The target is an RHS repeat superfamily protein from Neisseria, and the sequence used here may be just one domain of it. Its binding site is a run of strands and connecting loops, lined with tyrosines, phenylalanines and leucines and dotted with charged residues.

Target sequence: MGHTFGYHYDKARRLVGLTNENGARYRFAYDVLDRLIAESGFDHKLTGYRYNAGNELVEQREFGDDASLAAKLMAQLGGQPVPKKDATPLSDDLDSQTPLRITEFKRDILGRLIHTLARDNDKVQETAYQYDLDGNLVRATNSQSIT

The starting design is a 94-residue minibinder: RLELIQVFFLQDGTNRDPDLDIEARPDGTVIIRTRDGDEVVFDVRRPNPRQPRSRGGILVLEMEILADRPDELIVRVQVLVGSEIRIILFAFRQ

All structures and shifts in binding here are computed predictions, with nothing measured. Each candidate makes its changes to the binder and is compared with the parent, the best design so far.

Would changing phenylalanine 8 to methionine and serine 54 to asparagine disrupt binding? Phe8 rests against the target's Tyr7, Tyr9 and Leu15, while Ser54 only grazes its Leu137. Yes, predicted binding weakens, and the parent stays. Met8 keeps Tyr7 and Leu15 but loses Tyr9, and Asn54 remains marginal. A flexible chain may fill this aromatic patch less well than a ring, even though the binder's Gln6 gains a hydrogen bond to Tyr9.

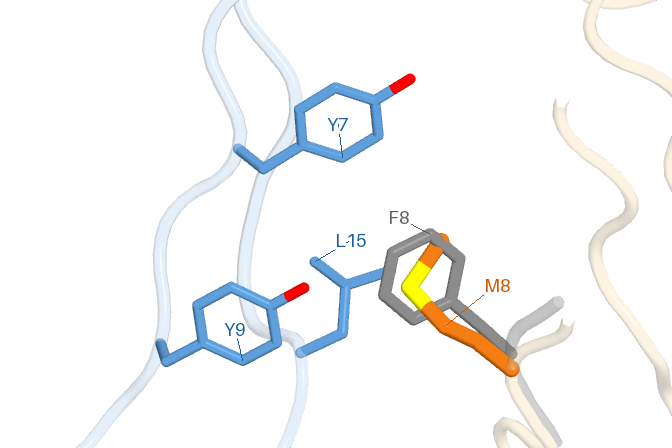
Phenylalanine 8 to methionine beside target Tyr7, Tyr9 and Leu15, with the old side chain gray, the new one orange and the target blue. The close-ups each come from a single predicted structure, whose polar contacts are dashed; the description keeps to bonds found in a majority of the models.

Loop residue Gln11 brushes the target around Asp34, and Arg76 forms a salt bridge with the target's Glu39 and a hydrogen bond with its Tyr49. Would you expect glutamine 11 to arginine and arginine 76 to histidine to help engagement? Yes, the prediction improves, making this the new parent. Arg11 touches only lightly, but His76 lies against Glu39 and hydrogen-bonds to it. The binder's Ile87 and Leu89 also reach target Leu36 and Leu18, respectively, so closer packing may explain the gain.

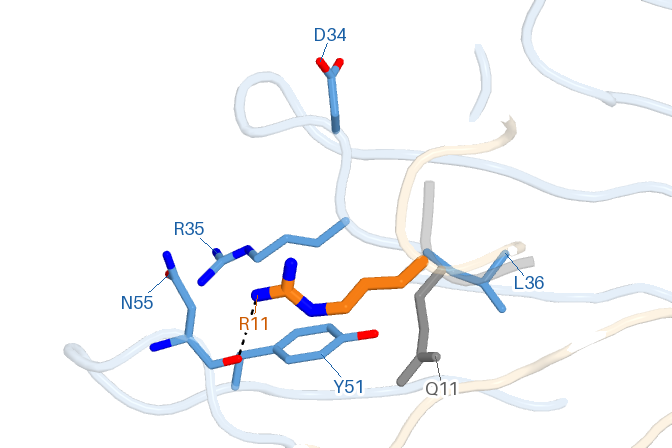
Glutamine 11 to arginine near target Asp34, Arg35, Leu36 and Asn55.

Are glutamate 72 to arginine and isoleucine 74 to lysine tolerated without loss of affinity? Both original residues touch the target's Phe5, and Glu72 hydrogen-bonds to its Tyr7. No, predicted affinity falls sharply, and the pair is dropped. The candidate has no reliable binding position, so its contacts are unknown. Positive charges may be poor partners for this greasy patch.

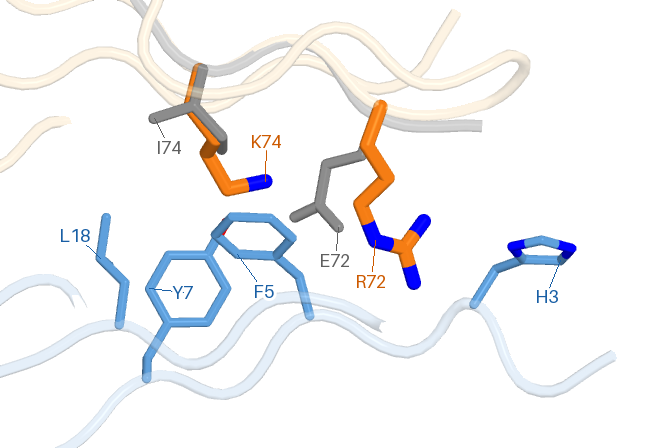
Glutamate 72 to arginine and isoleucine 74 to lysine, overlaid on the parent's pose near target Phe5 and Tyr7.

Leu66 leans on the target's Tyr26, and Ile87 on its Leu36 and Tyr49. Does a candidate with leucine 66 to phenylalanine and isoleucine 87 to valine hold on more tightly? Seemingly not; its modelled grip is far looser, so the parent stands. Phe66 still meets Tyr26, but Val87, one carbon shorter, loses Tyr49. That gap is a likely cost, though the bulkier ring could contribute too.

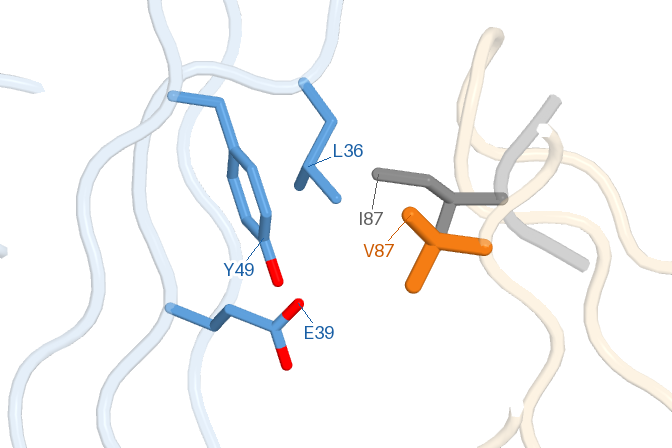
Isoleucine 87 to valine beside target Leu36, Glu39 and Tyr49.

Would a candidate with glutamine 6 to arginine and arginine 69 to glutamate outcompete the parent? Gln6 skims the target's Tyr9, while Arg69 touches its Phe5, hydrogen-bonds to its His3 backbone and forms a salt bridge with its Glu21. Yes, it is predicted to, and it becomes the parent. Arg6 lies against Tyr7 and hydrogen-bonds to Tyr9, and the binder's Glu72 and Ile74 also settle against Tyr7. These gains may outweigh both the like charge Glu69 places beside Glu21 and a lost backbone bond from binder Gly13 to target Leu15.

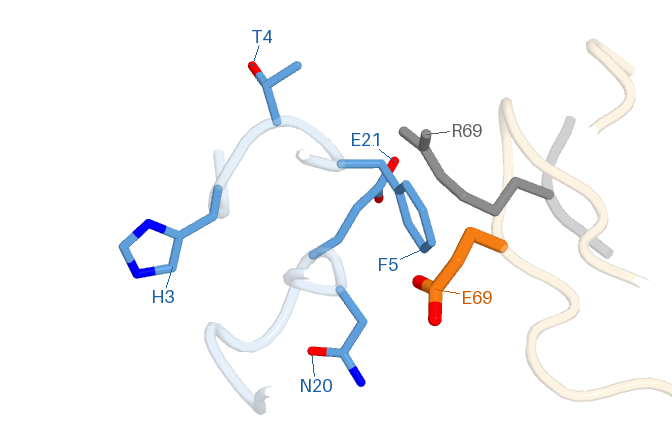
Arginine 69 to glutamate near target His3, Phe5 and Glu21.

Leu10 contacts the target's Phe28 and Leu36, and Ile85 its Leu57 and Phe105. Would leucine 10 to asparagine and isoleucine 85 to valine disrupt binding? Yes, computed binding drops, and neither is kept. Val85 retains both partners, but Asn10 loses Phe28, and the binder's Arg6 and Leu89 each shed a contact. A polar amide probably suits this hydrophobic spot poorly, though the smaller valine may share the blame.

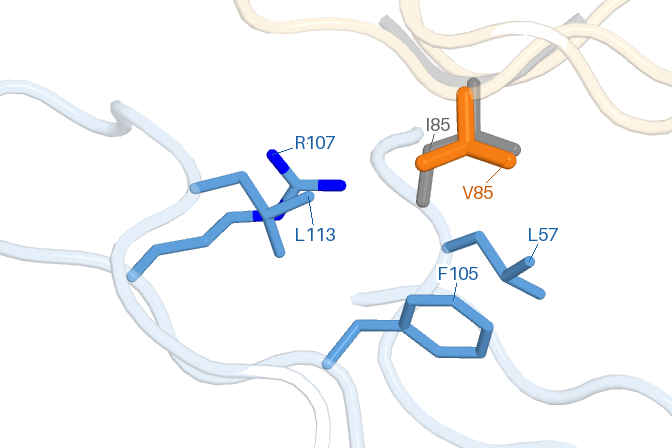
Isoleucine 85 to valine beside target Leu57 and Phe105.

Would you expect isoleucine 74 to arginine and alanine 91 to glutamine to help engagement? Ile74 sits against the target's Phe5 and Tyr7, and Ala91 also touches Tyr7. No, they are predicted to hinder it badly, and the parent stays. No dependable arrangement emerges for the complex. Long polar side chains may crowd these rings, and again a charge has replaced Ile74.

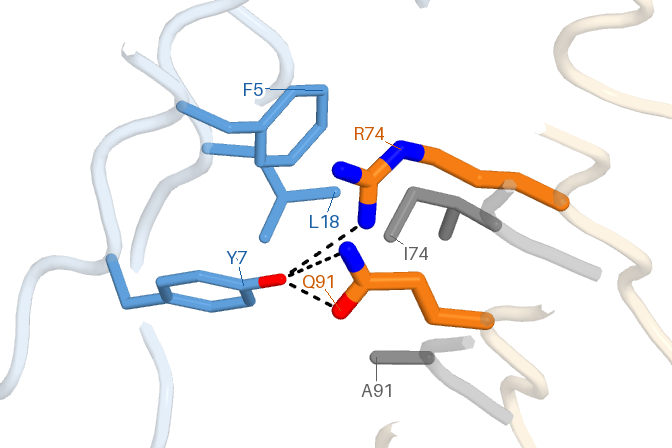
Isoleucine 74 to arginine and alanine 91 to glutamine near target Phe5, Tyr7 and Leu18.

Leu61 touches the target's Leu113 and Tyr129, and Gln78 hydrogen-bonds to its Gln60. Are leucine 61 to valine and glutamine 78 to serine tolerated? Yes, predicted affinity is about the same, which leaves the parent in place. Val61 switches to the target's Phe105, and Ser78 makes no lasting contact. One hydrophobic partner can apparently substitute for others here, and the hydrogen bond seems dispensable.

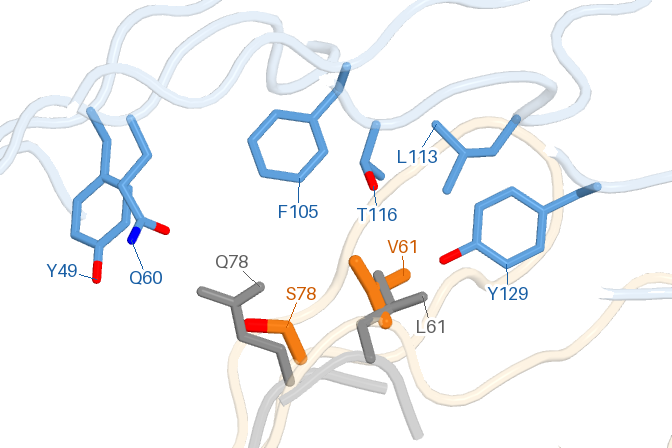
Leucine 61 to valine and glutamine 78 to serine among target Gln60, Phe105, Leu113 and Tyr129.

Does a candidate with leucine 66 to isoleucine and glutamate 69 to aspartate hold on more tightly? Leu66 meets the target's Tyr26, and Glu69 its Phe5 and Glu21. Seemingly not; the modelled grip is similar, and the parent remains. These conservative swaps preserve their contacts. Asp69 adds a hydrogen bond to the Glu21 backbone but still sets acid beside acid.

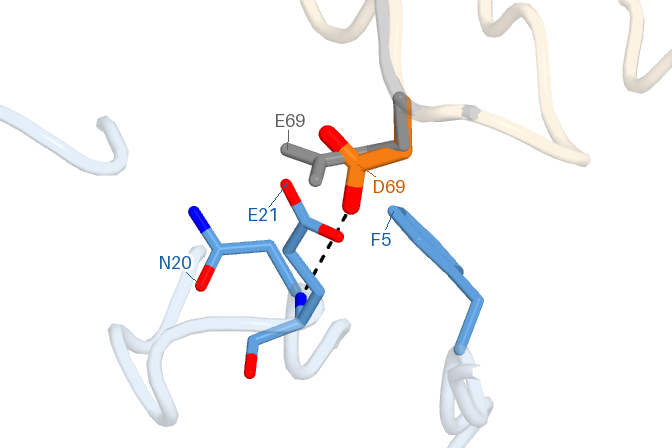
Glutamate 69 to aspartate near target Phe5, Asn20 and Glu21.

In this parent, Arg11 hydrogen-bonds to the backbone of the target's Asn55, and Glu62 just reaches its Gln60. Would arginine 11 to threonine with glutamate 62 to leucine outcompete it? Plausibly not; they are evenly matched in prediction, so nothing carries forward. Thr11 loses the bond and Leu62 finds no steady partner, suggesting that neither original contact contributes much.

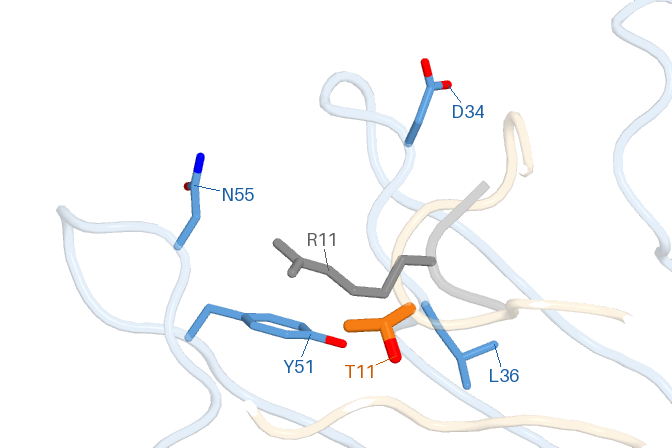
Arginine 11 to threonine near target Asp34, Leu36, Tyr51 and Asn55.

Would arginine 11 to phenylalanine and aspartate 12 to asparagine disrupt binding? Arg11 has that same backbone bond, and Asp12 grazes the target's Arg14 and Asp34. No, predicted binding looks undisturbed, and the parent stays. Both new residues touch only faintly, and binder Leu61 slips off target Tyr129. This stretch of loop probably sits loosely enough to accept varied chemistry.

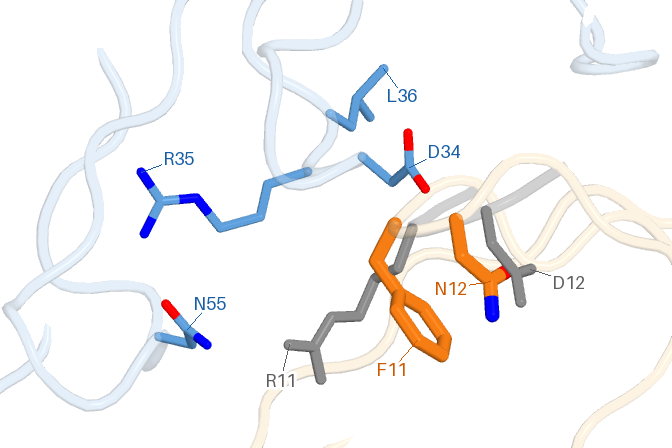
Arginine 11 to phenylalanine and aspartate 12 to asparagine near target Asp34, Arg35 and Leu36.

Neither Arg16 nor Glu84 makes steady contact with the target. Would you expect arginine 16 to isoleucine and glutamate 84 to tyrosine to help engagement? Yes, the prediction improves, and this becomes the parent. Ile16 stays out of contact, but Tyr84 lies against the target's Asn55 and Glu56. Trading an acid for a broad ring beside Glu56 is a plausible benefit, though it is not tested alone. The binder's Arg11 also gains contacts with target Ala12 and the like-charged Arg14, while its Leu61 and Leu89 each lose one.

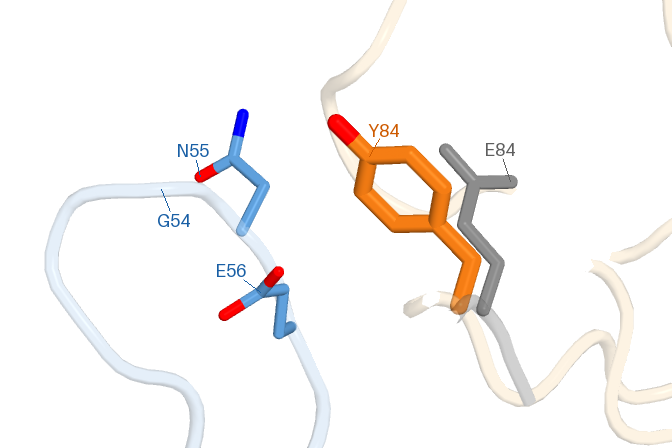
Glutamate 84 to tyrosine beside target Gly54, Asn55 and Glu56.

Are glutamate 72 to isoleucine and leucine 80 to valine tolerated? Glu72 touches the target's Phe5 and Tyr7, hydrogen-bonding to the latter, and Leu80 meets its Leu113. Yes, computed affinity is about level, and the parent is retained. Ile72 keeps Phe5 and Val80 keeps Leu113. Binder positions 72 and 74 both lose Tyr7, perhaps offset by small gains at Leu61 and Glu69.

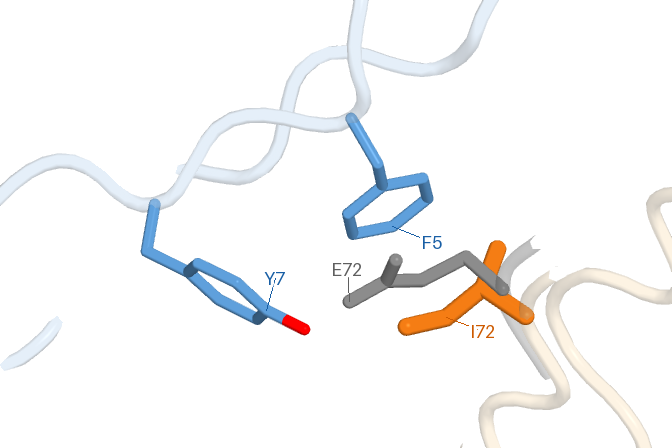
Glutamate 72 to isoleucine beside target Phe5 and Tyr7.

Glu62 skims the target's Gln60, and Ile87 presses against its Tyr49. Does a candidate with glutamate 62 to tyrosine and isoleucine 87 to alanine hold on more tightly? Seemingly not; its predicted grip loosens, and it is set aside. Tyr62 finds no partner, Ala87 loses Tyr49, and binder His76 no longer nestles against target Glu39. Since position 62 accepted leucine earlier, the shrunken residue 87 is the likelier cause.

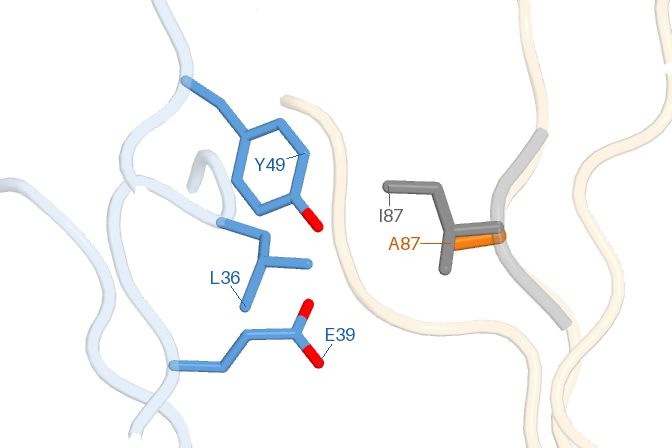
Isoleucine 87 to alanine near target Leu36, Glu39 and Tyr49.

Would leucine 66 to glutamate with isoleucine 87 to aspartate outcompete the parent? The original residues cover the target's Tyr26 and Tyr49, respectively. No, it is predicted to lose by a wide margin, so the parent stays. Glu66 hydrogen-bonds to Tyr26 but brings a like charge near the target's Glu39. Asp87 trades Tyr49 for the target's greasy Leu36, and binder Arg11 loses its recent contacts. Repulsion and the burial of charge could both be at work.

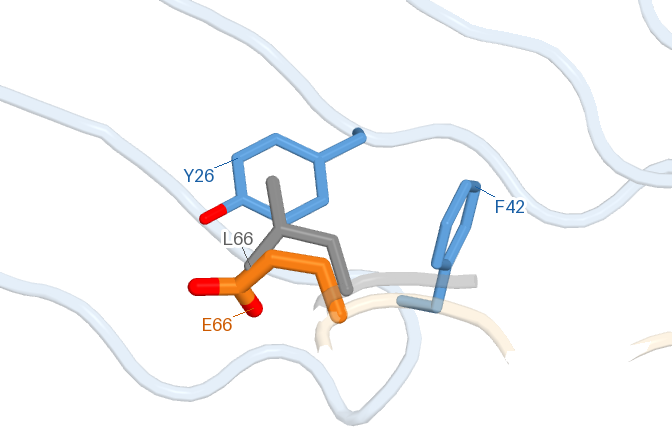
Leucine 66 to glutamate beside target Tyr26 and Phe42.

Gly56 shares a backbone hydrogen bond with the target's Leu137, and Pro70 brushes its Glu21. Would glycine 56 to threonine and proline 70 to tyrosine disrupt binding? No, modelled binding is about the same, and the parent stands. Both new residues make only glancing contact. The lost bond may be balanced by a new one from binder Glu69 to the Glu21 backbone.

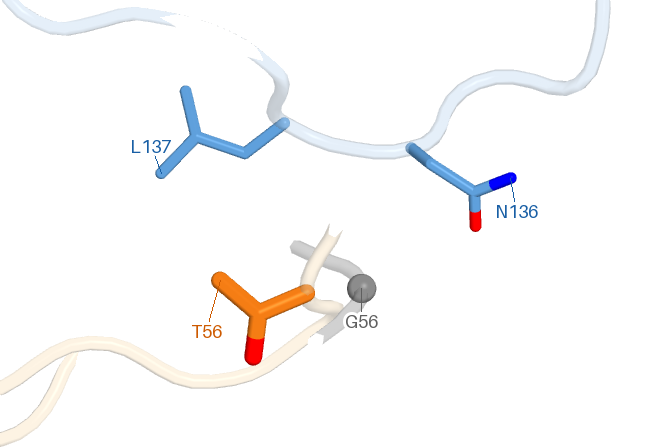
Glycine 56 to threonine near target Asn136 and Leu137.

Would you expect leucine 61 to alanine and isoleucine 74 to aspartate to help engagement? Leu61 rests on the target's Leu113, and Ile74 on its Phe5 and Tyr7. No, predicted engagement is far poorer, and both are discarded. The binder cannot be placed with confidence. Charge of either sign at position 74 has now accompanied this result, which points to a need for hydrophobic packing there, though Ala61 may add to the loss.

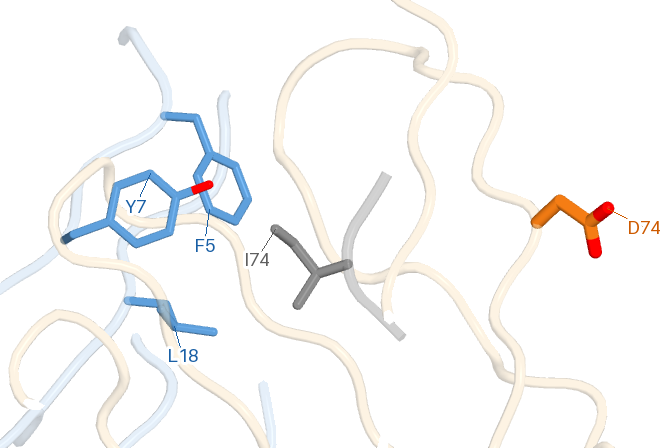
Isoleucine 74 to aspartate, overlaid on the parent's pose near target Phe5, Tyr7 and Leu18.

Leu61 still contacts the target's Leu113, and Ile87 its Tyr49. Are leucine 61 to phenylalanine and isoleucine 87 to valine tolerated? No, predicted affinity declines, and the parent stays. Phe61 shifts to target Phe105 and Val87 to target Leu36, while binder Gly56 and Leu89 gain contacts and Arg11 loses some. Every replacement of Ile87 has given up Tyr49, making that a likely cause, although none was tried alone.

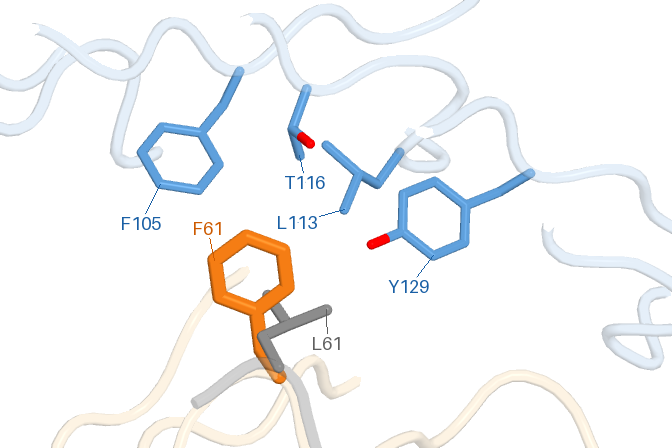
Leucine 61 to phenylalanine among target Phe105, Leu113 and Tyr129.

The best design overall carries Arg6, Arg11, Ile16, Glu69, His76 and Tyr84. It is predicted to bind far better than the start, with a confidently modelled interface.

Final sequence: RLELIRVFFLRDGTNIDPDLDIEARPDGTVIIRTRDGDEVVFDVRRPNPRQPRSRGGILVLEMEILADEPDELIVHVQVLVGSYIRIILFAFRQ

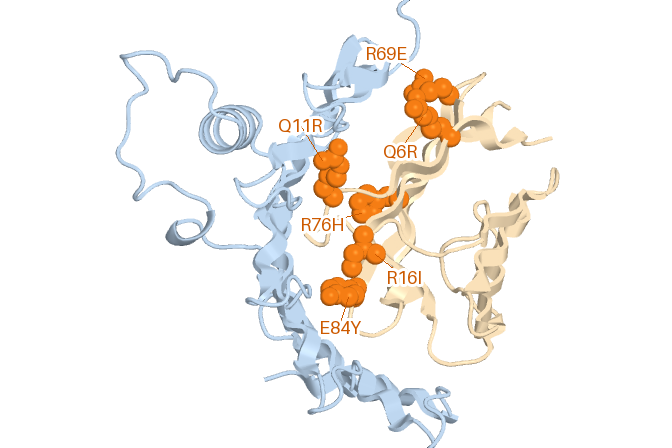
The final complex, with the target pale blue, the binder pale orange and side chains that differ from the start as orange spheres.

What does this target want? Bearing in mind that every change came in a pair, the predictions favor well-fitted hydrophobic side chains against its aromatic rings. The clearest cases are the binder's Ile74 against target Phe5 and Tyr7, and Ile87 against target Tyr49. They also favor an aromatic residue at binder position 8, leucine at 10, and leucine or isoleucine at 66.

Around that core, the improved designs place Arg6 by the target's Tyr9, His76 by its Glu39 and Tyr84 over its Asn55 and Glu56. Binder positions 11, 12, 56, 70, 78 and 80 look more forgiving. The predictions argue against charge at 74, a smaller residue at 87, and acids in place of the hydrophobic pair at 66 and 87.